# Recognizing a charged helical surface: a nanobody against a bacterial phosphohydrolase

A surface that mixes charged and hydrophobic side chains poses two problems at once. A binder must cover the nonpolar patches, and it must compensate each charged group that it takes away from water. The target here, a bacterial phosphohydrolase, presents such a site: mostly helical, with arginines and carboxylates interspersed among tryptophans, valines and leucines. The binder is a 119-residue nanobody.

All structures and outcomes are computed rather than measured, with each effect judged by comparing predicted interfaces.

Target sequence: MTTQRFESALAYAHQVHQGQTRKGTGIPYIAHILGVAAIAMEYGADEDEAIGALLHDAAEDGGGEARLAEIRARFGDAVGDIVLGCSDSLVEDPEDKLPWRERKENYLAHVESATPSVCLVSAADKLHNVRAITRDLREHGDAVWERFQGRRDGTLWYYEAVAHALVRRYWSPLTRDLQREVDELLVLAES

Starting nanobody: QLQLVESGGGLVQPGGSLRLSCEASGSISGIYYMAWYRQAPGKQRELVAWILDDGSTDYADSVKGRFTISRDNAKNTVYLQMNSLRPEDTAIYYCAARPLESFPPSNHWGKGTPVTVSS

A model of the two together, with the target as the first chain:
């Protein structure tokens, strides 16, 4: 797992996300990237999957199709396929993106045919996000929902739907843990 | 309206067993997710076990190997077989169900059945 290829992917991910923070916070985006990679590796990711986890947002957040082509050239098509499978939009101009709900519905449909590697990395990404939402909901209450385009109801819908799709597509300790964490979030959000 | 009725709770000695049942009734098109939660005095409600309509199950770490969830889809009933009970299992046990196509997704809850594990 800790080859020079992995080191290069880590450096690349840091470069791509330099200056980026998590939406509505001051937290460096690289913290999310590292967290997703750590979860993926804890649940048995191979090197391509670990690199895919490091790079899973690189094309969506910075450069679209051109970025994806660079990822394939540098790290191979297995990594590129994982990154593509984890992206819900590769459009560079934010004004050309589909509406939020439609992008999430398209992603959910894509999960039905996702490879095991895409499922592993996607589940790691969603688990990292659900943990952050749950923590912020406990600390700050319903104000957390203002950071999300889906607000409370849309965000809860998306995370429940994607956890359900992933656990059915890829039965694993990771997707079961994701389902459990989403179920806990739903209970917490009811109060 | 979906209604959930739990039964099977009671007082039991440590090491004993209980079997909880929860029957769902009312106007429902399908229930994809059923679960048992529990709440001890002064604590937050916590997940114990869940089961999907395809029979897939999972458990909280604290009950693995001791509790078994099962369901009868024809009766819309979920069961929790609780073996090797410990005092820390003392709680009110709640049945939860999540029907198909709810938005936002939400659990329907039973009123709970108390379980006390004490000598």
């Amino acid at each position: 797992m800790t080859t020079q290829r992995f080191e290069s992917a880590l450096a690349y991910a840091h470069q791509v996300h330099q200056g980026q923070t998590r939406k509505g916070t001051g937290i460096p985006y690289i913290a999310h990237i590292l967290g997703v990679a750590a979860i993926a590796m804890e649940y048995g990711a191979d090197e391509d999957e670990a690199i895919g986890a490091l790079l899973h947002d690189a094309a969506e957040d910075g450069g679209g199709e051109a970025r994806l082509a660079e990822i394939r050239a540098r790290f191979g098509d297995a990594v590129g396929d994982i990154v593509l499978g984890c992206s819900d939009s590769l459009v560079e101009d934010p004004e050309d993106k589909l509406p939020w709900r439609e992008r999430k519905e398209n992603y959910l449909a894509h999960v039905e045919s996702a490879t095991p590697s895409v499922c592993l990395v996607s589940a790691a990404d969603k688990l990292h996000n659900v943990r952050a939402i749950t923590r912020d909901l406990r600390e700050h209450g319903d104000a957390v929902w203002e950071r999300f385009q889906g607000r409370r109801d849309g965000t809860l819908w998306y995370y429940e739907a994607v956890a359900h799709a992933l656990v059915r597509r890829y039965w694993s300790p990771l997707t079961r843990d994701l389902q459990r964490e989403v179920d806990e979030l739903l209970v917490l959000a009811e109060s | 309206q979906l209604q959930l009725v739990e039964s099977g709770g009671g007082l039991v000695q440590p090491g004993g067993s209980l079997r909880l049942s929860c029957e769902a009734s009312g106007s429902i098109s399908g229930i994809y997710y059923m679960a048992w939660y529990r709440q001890a005095p002064g604590k937050q409600r916590e997940l114990v076990a869940w089961i999907l309509d395809d029979g897939s199950t999972d458990y909280a770490d604290s009950v693995k190997g001791r509790f078994t969830i099962s369901r009868d889809n024809a009766k819309n009933t979920v069961y929790l077989q609780m073996n090797s009970l410990r005092p820390e299992d003392t709680a009110i046990y709640y049945c939860a169900a999540r029907p198909l196509e709810s938005f936002p997704p939400s659990n329907h809850w039973g009123k709970g059945t108390p379980v006390t594990v004490s000598s």

Numbering is sequential along each chain and follows no antibody scheme. Each mutant is made from, and compared with, the best design so far, called the template.

## 1. Pro105→Phe

Should the binder carry Pro105→Phe, its predicted affinity falls sharply. This CDR3 proline rests against the target's Leu156, Trp157 and Glu160, whereas the mutant cannot be placed reliably. Phenylalanine is probably too bulky here, and it also removes proline's restraint on the backbone.

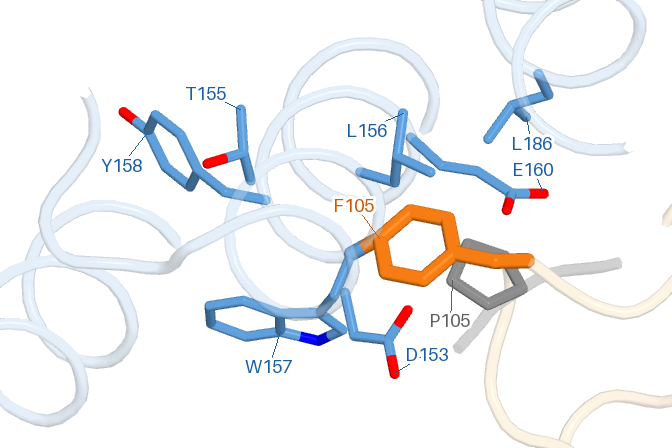
Pro105→Phe, with the old side chain gray, the new one orange, and target residues, including Leu156, Trp157 and Glu160, blue. Here and below, any dashes link polar atoms that lie close in one sampled model; a bond that most other predictions lack is treated as absent in the text.

## 2. Phe103→Glu

The predicted effect of Phe103→Glu on binding is negative. In the template, this CDR3 ring covers the target's Asp153 and Trp157. The mutant's binding geometry is uncertain, but a carboxylate would plausibly cover the tryptophan poorly and repel the aspartate.

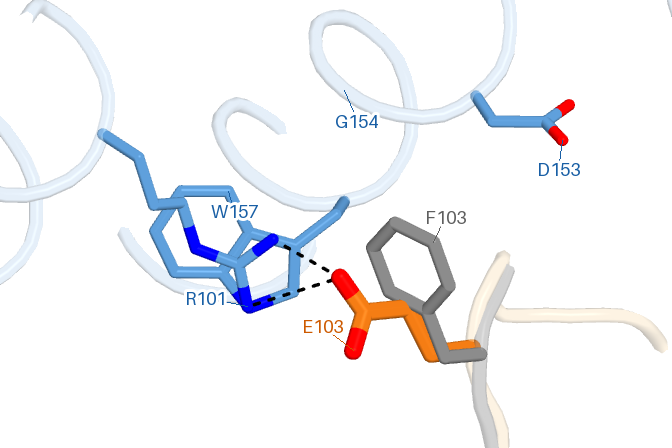
Phe103→Glu beside the target's Arg101, Asp153, Gly154 and Trp157.

## 3. Ser56→Lys

Ser56→Lys is evaluated next, and the prediction is favorable. Both side chains touch the target's loop residue Trp171 from CDR2. Lysine may suit the indole better because it offers a longer hydrocarbon chain and a cation. Elsewhere, binder Phe103 gains contact with target Gly154, while binder Leu47 leaves target Arg180. This mutant becomes the template.

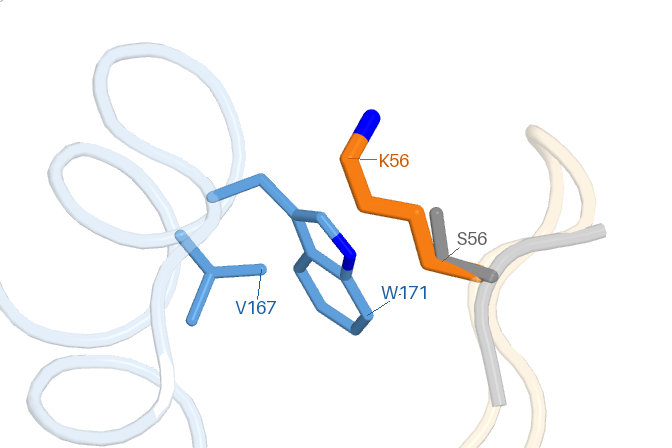
Ser56→Lys with the target's Val167 and Trp171.

## 4. Pro104→Asn

What Pro104→Asn does is reduce predicted binding. The CDR3 proline leans on the target's Asp153, but asparagine finds no lasting partner. Its neighbors suffer too: Phe103 loses target Asp153 and Gly154, and Pro105 loses target Leu186. This suggests that the proline holds the loop in shape, and it stays in the template.

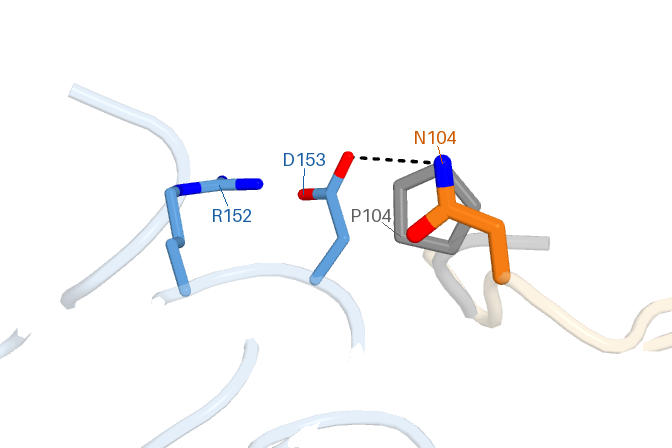
Pro104→Asn near the target's Arg152 and Asp153.

## 5. Asp58→Thr

If Asp58→Thr is made, the binder is expected to bind far worse. This CDR2 aspartate lies against the target's Arg176 and forms a salt bridge with Arg180, although target Asp177 is also close. Threonine yields no dependable model of the complex. Attraction to the arginines apparently outweighs repulsion from the nearby acid.

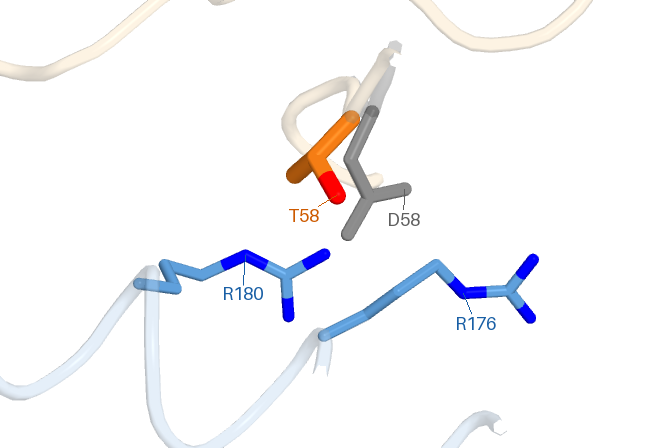
Asp58→Thr, laid onto the template's pose, with the target's Arg176 and Arg180.

## 6. Tyr33→Phe

The Tyr33→Phe mutant looks about even with the template in predicted binding. Removing the hydroxyl costs this CDR1 residue its hydrogen bond to the target's Asp183. The ring still meets Asp183 and now touches Gln179, while binder Leu47 regains target Arg180. Added packing may offset the lost bond. The template keeps tyrosine.

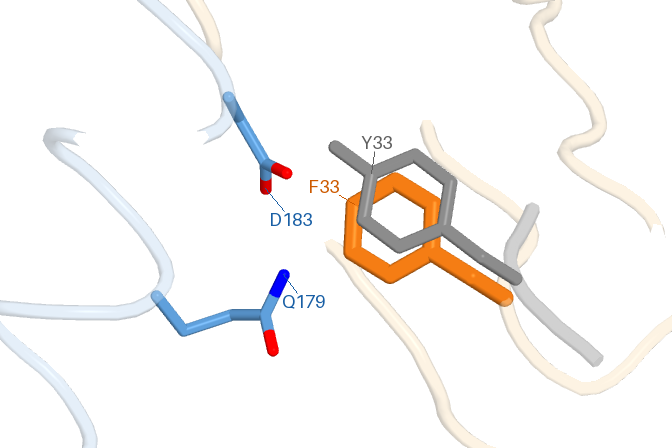
Tyr33→Phe with the target's Gln179 and Asp183.

## 7. Pro105→Phe with Lys56 present

Should the Lys56 template carry Pro105→Phe, its predicted affinity drops steeply. Proline here contacts the target's Leu186 as well as Leu156, Trp157 and Glu160, and phenylalanine again leaves the complex without a trustworthy arrangement. The change in CDR2 appears to do nothing to relieve a likely poor fit in CDR3.

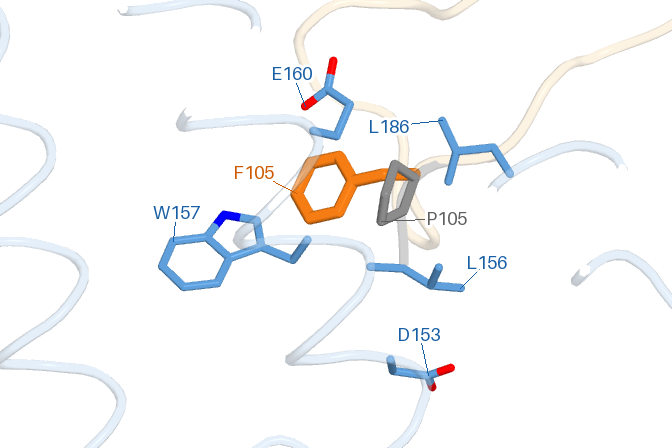
Pro105→Phe, laid onto the template's pose, among the target's Asp153, Leu156, Trp157, Glu160 and Leu186.

## 8. Leu52→Phe

The computed effect of Leu52→Phe on binding is positive. Leucine at this CDR2 position only grazes the target's His164 and Val167. Phenylalanine settles against both and reaches Gln179, so the larger ring seems to fill space that leucine leaves open. Phe52 joins Lys56 in the template.

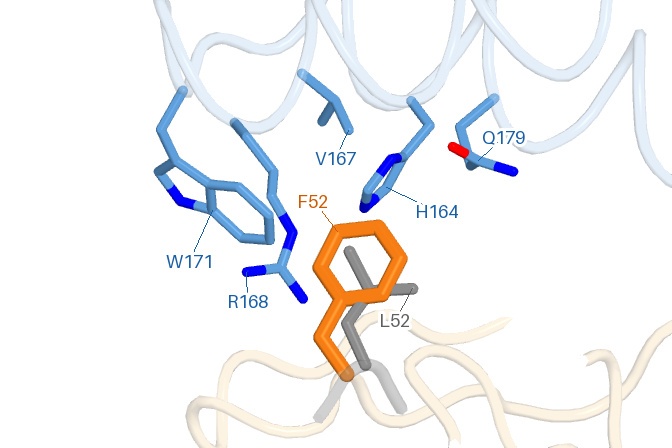
Leu52→Phe with the target's His164, Val167, Arg168, Trp171 and Gln179.

## 9. Phe103→Gln

When Phe103→Gln is evaluated for binding, the prediction is unfavorable. The ring's packing against target Asp153, Gly154 and Trp157 gives way to a glancing contact with the target's Arg101, and binder Pro105 loses target Leu186. Since neutral glutamine and charged glutamate both fall short, the likely common cause is loss of the aromatic surface.

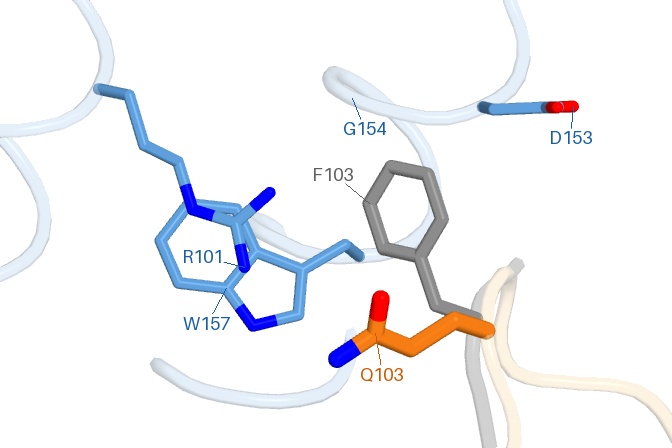
Phe103→Gln beside the target's Arg101, Asp153, Gly154 and Trp157.

## 10. Pro99→Lys

What Pro99→Lys does is boost predicted binding. This CDR3 proline has no steady partner, and lysine only brushes the target's Glu160. The larger changes are nearby: binder Leu100 comes to rest on target Glu160 and His164, while binder Arg98 loses its salt bridge to Glu160 and Pro105 its contact with that residue. The benefit may therefore come from a rearranged loop. Lys99 enters the template.

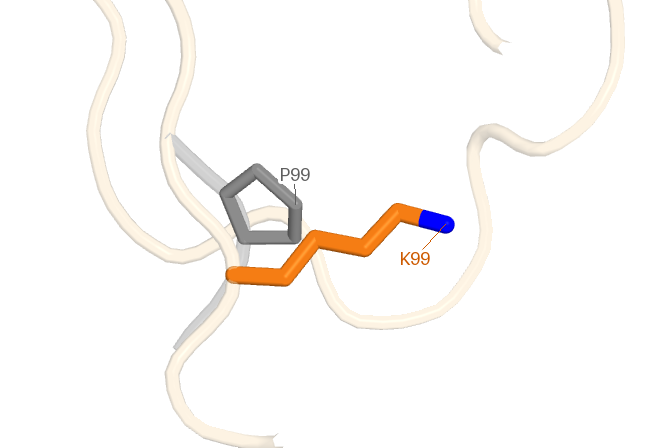
Pro99→Lys, with no target residue close enough to be drawn.

## 11. Thr57→Ala

If Thr57→Ala is made, the binder is expected to bind about equally well. Either CDR2 side chain merely skims the target's Trp171. The backbone hydrogen bond from binder Tyr59 to target Arg180 disappears, as does the contact of binder Leu100 with target Glu160, at little apparent cost. Threonine is retained.

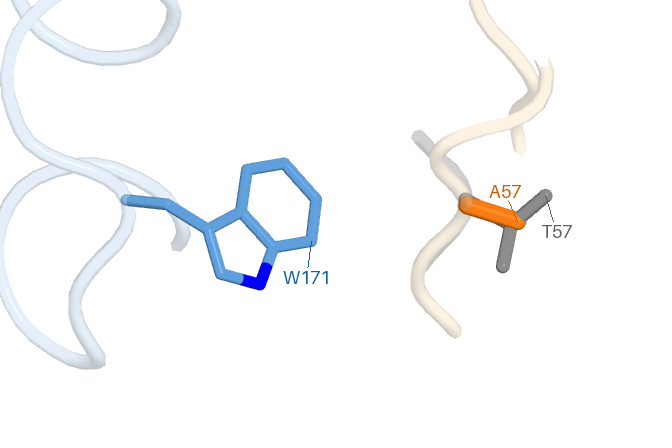
Thr57→Ala near the target's Trp171.

## 12. Tyr32→Leu

The Tyr32→Leu mutant looks like a long step backward in predicted binding. Leucine preserves this CDR1 position's packing against the target's Glu160 and His164, but cannot replace the hydrogen bond to Glu160. Other contacts shift: binder Trp50 trades target Trp171 for Arg180, and binder Asp58 and Leu100 lose target Arg176 and His164, respectively. Tyrosine may help to orient the whole interface.

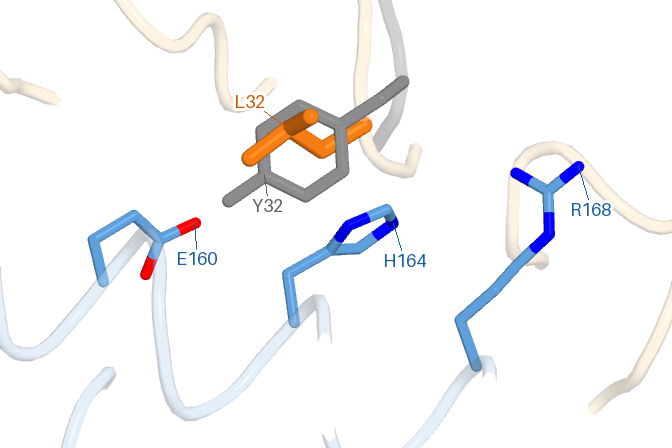
Tyr32→Leu with the target's Glu160, His164 and Arg168.

## 13. Tyr32→Lys

Should the binder carry Tyr32→Lys, its modelled affinity falls a long way. Lysine keeps the contacts with target Glu160 and His164 and even forms a salt bridge with the glutamate. Yet binder Trp50 again leaves target Trp171, while binder Tyr33 and Arg98 lose packing against target Asp183 and Leu186, respectively. A complementary charge seems no substitute for a rigid ring bearing a hydroxyl.

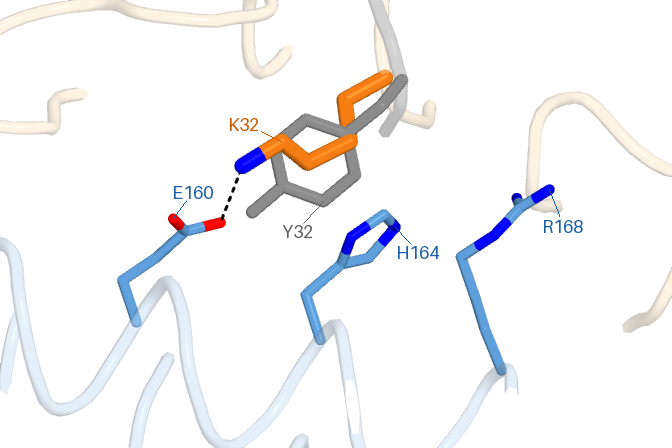
Tyr32→Lys with the target's Glu160, His164 and Arg168.

## 14. Tyr59→Phe

The predicted effect of Tyr59→Phe on binding is neutral. This CDR2 residue's backbone hydrogen bond to the target's Arg180 fades to a marginal contact. As with Thr57→Ala, that bond appears dispensable. The template is unchanged.

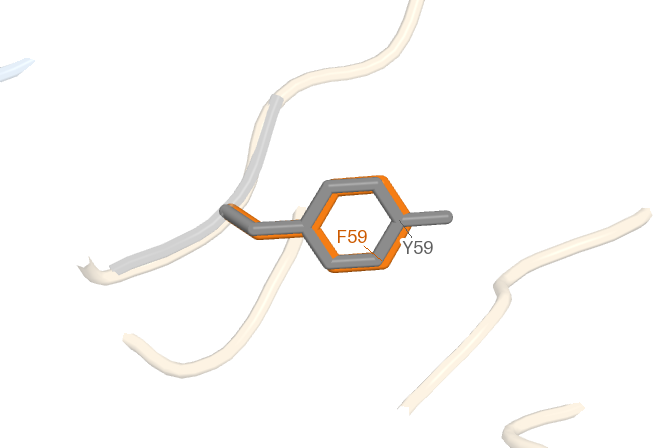
Tyr59→Phe, with no target residue near enough to be shown.

## 15. Leu100→Phe

Leu100→Phe is assessed for its effect on binding, and the prediction is unfavorable. Leucine in CDR3 spans the target's Glu160 and His164. Phenylalanine keeps only His164, although binder Pro105 regains Glu160. A flat ring may fit this stretch of helix less well than a branched side chain does, and leucine stays.

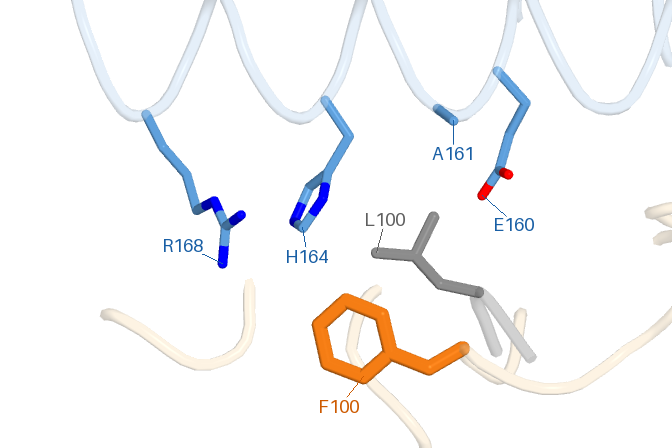
Leu100→Phe with the target's Glu160, Ala161, His164 and Arg168.

## 16. Lys56→Glu

What Lys56→Glu does is greatly reduce predicted binding. Lysine lies against the target's Trp171, whereas the glutamate mutant has no well-defined bound position. Length alone is thus unlikely to explain lysine's advantage over serine. An anion may be unwelcome beside the indole, particularly in a binder loop that already carries Asp53, Asp54 and Asp58.

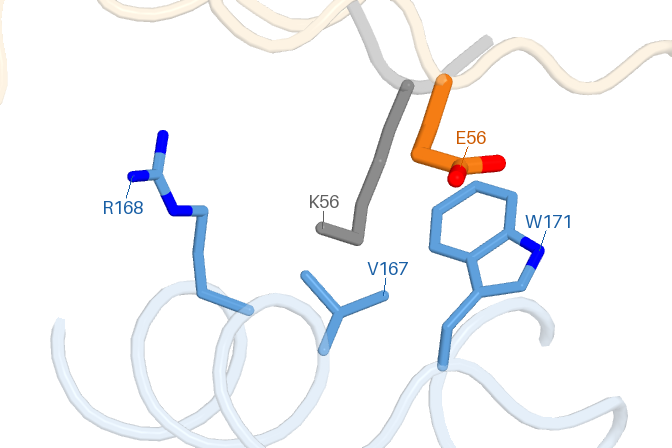
Lys56→Glu with the target's Val167, Arg168 and Trp171.

## What this target asks of a binder

The highest-ranked design combines Leu52→Phe, Ser56→Lys and Pro99→Lys. Its interface is modelled with confidence, and its predicted binding is far better than that of the starting nanobody.

Final sequence: QLQLVESGGGLVQPGGSLRLSCEASGSISGIYYMAWYRQAPGKQRELVAWIFDDGKTDYADSVKGRFTISRDNAKNTVYLQMNSLRPEDTAIYYCAARKLESFPPSNHWGKGTPVTVSS

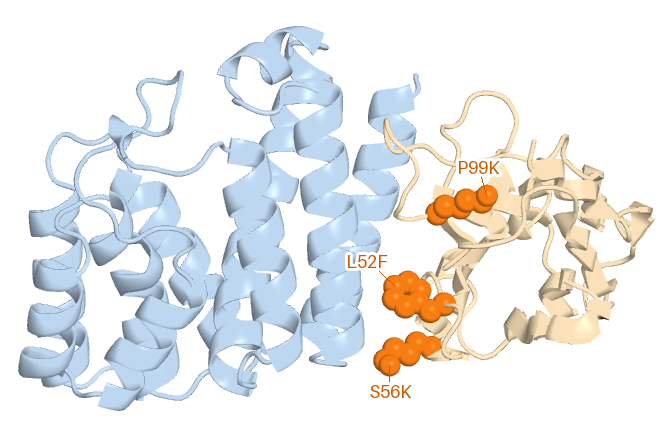
The whole final complex, with the target pale blue, the binder pale orange, and the side chains that differ from the start as orange spheres.

In the binder's CDR1, the predictions favor tyrosine at 32, hydrogen-bonded to target Glu160 and resting on His164, while position 33 accepts tyrosine or phenylalanine. In CDR2 they favor phenylalanine at 52 against target His164 and Val167, lysine at 56 beside target Trp171, and aspartate at 58 facing target Arg176 and Arg180. In CDR3 they favor lysine over proline at 99, leucine at 100, and an intact Phe103–Pro104–Pro105 segment covering the target's helix from Asp153 to Trp157.

Other modelled contacts are untested by mutation. Binder Asp53 and Asp54 pair with target Arg168, binder Arg98 pairs with target Asp183, and the framework's Tyr37 and Trp109 cover target Val187.

The predictions disfavor a bulky ring at binder position 100 or 105, polar replacements at 103 or 104, leucine or lysine at 32, an acid at 56, and loss of the acid at 58. Added bulk seems to help where a side chain falls short of the target, and to hurt where the fit is already close.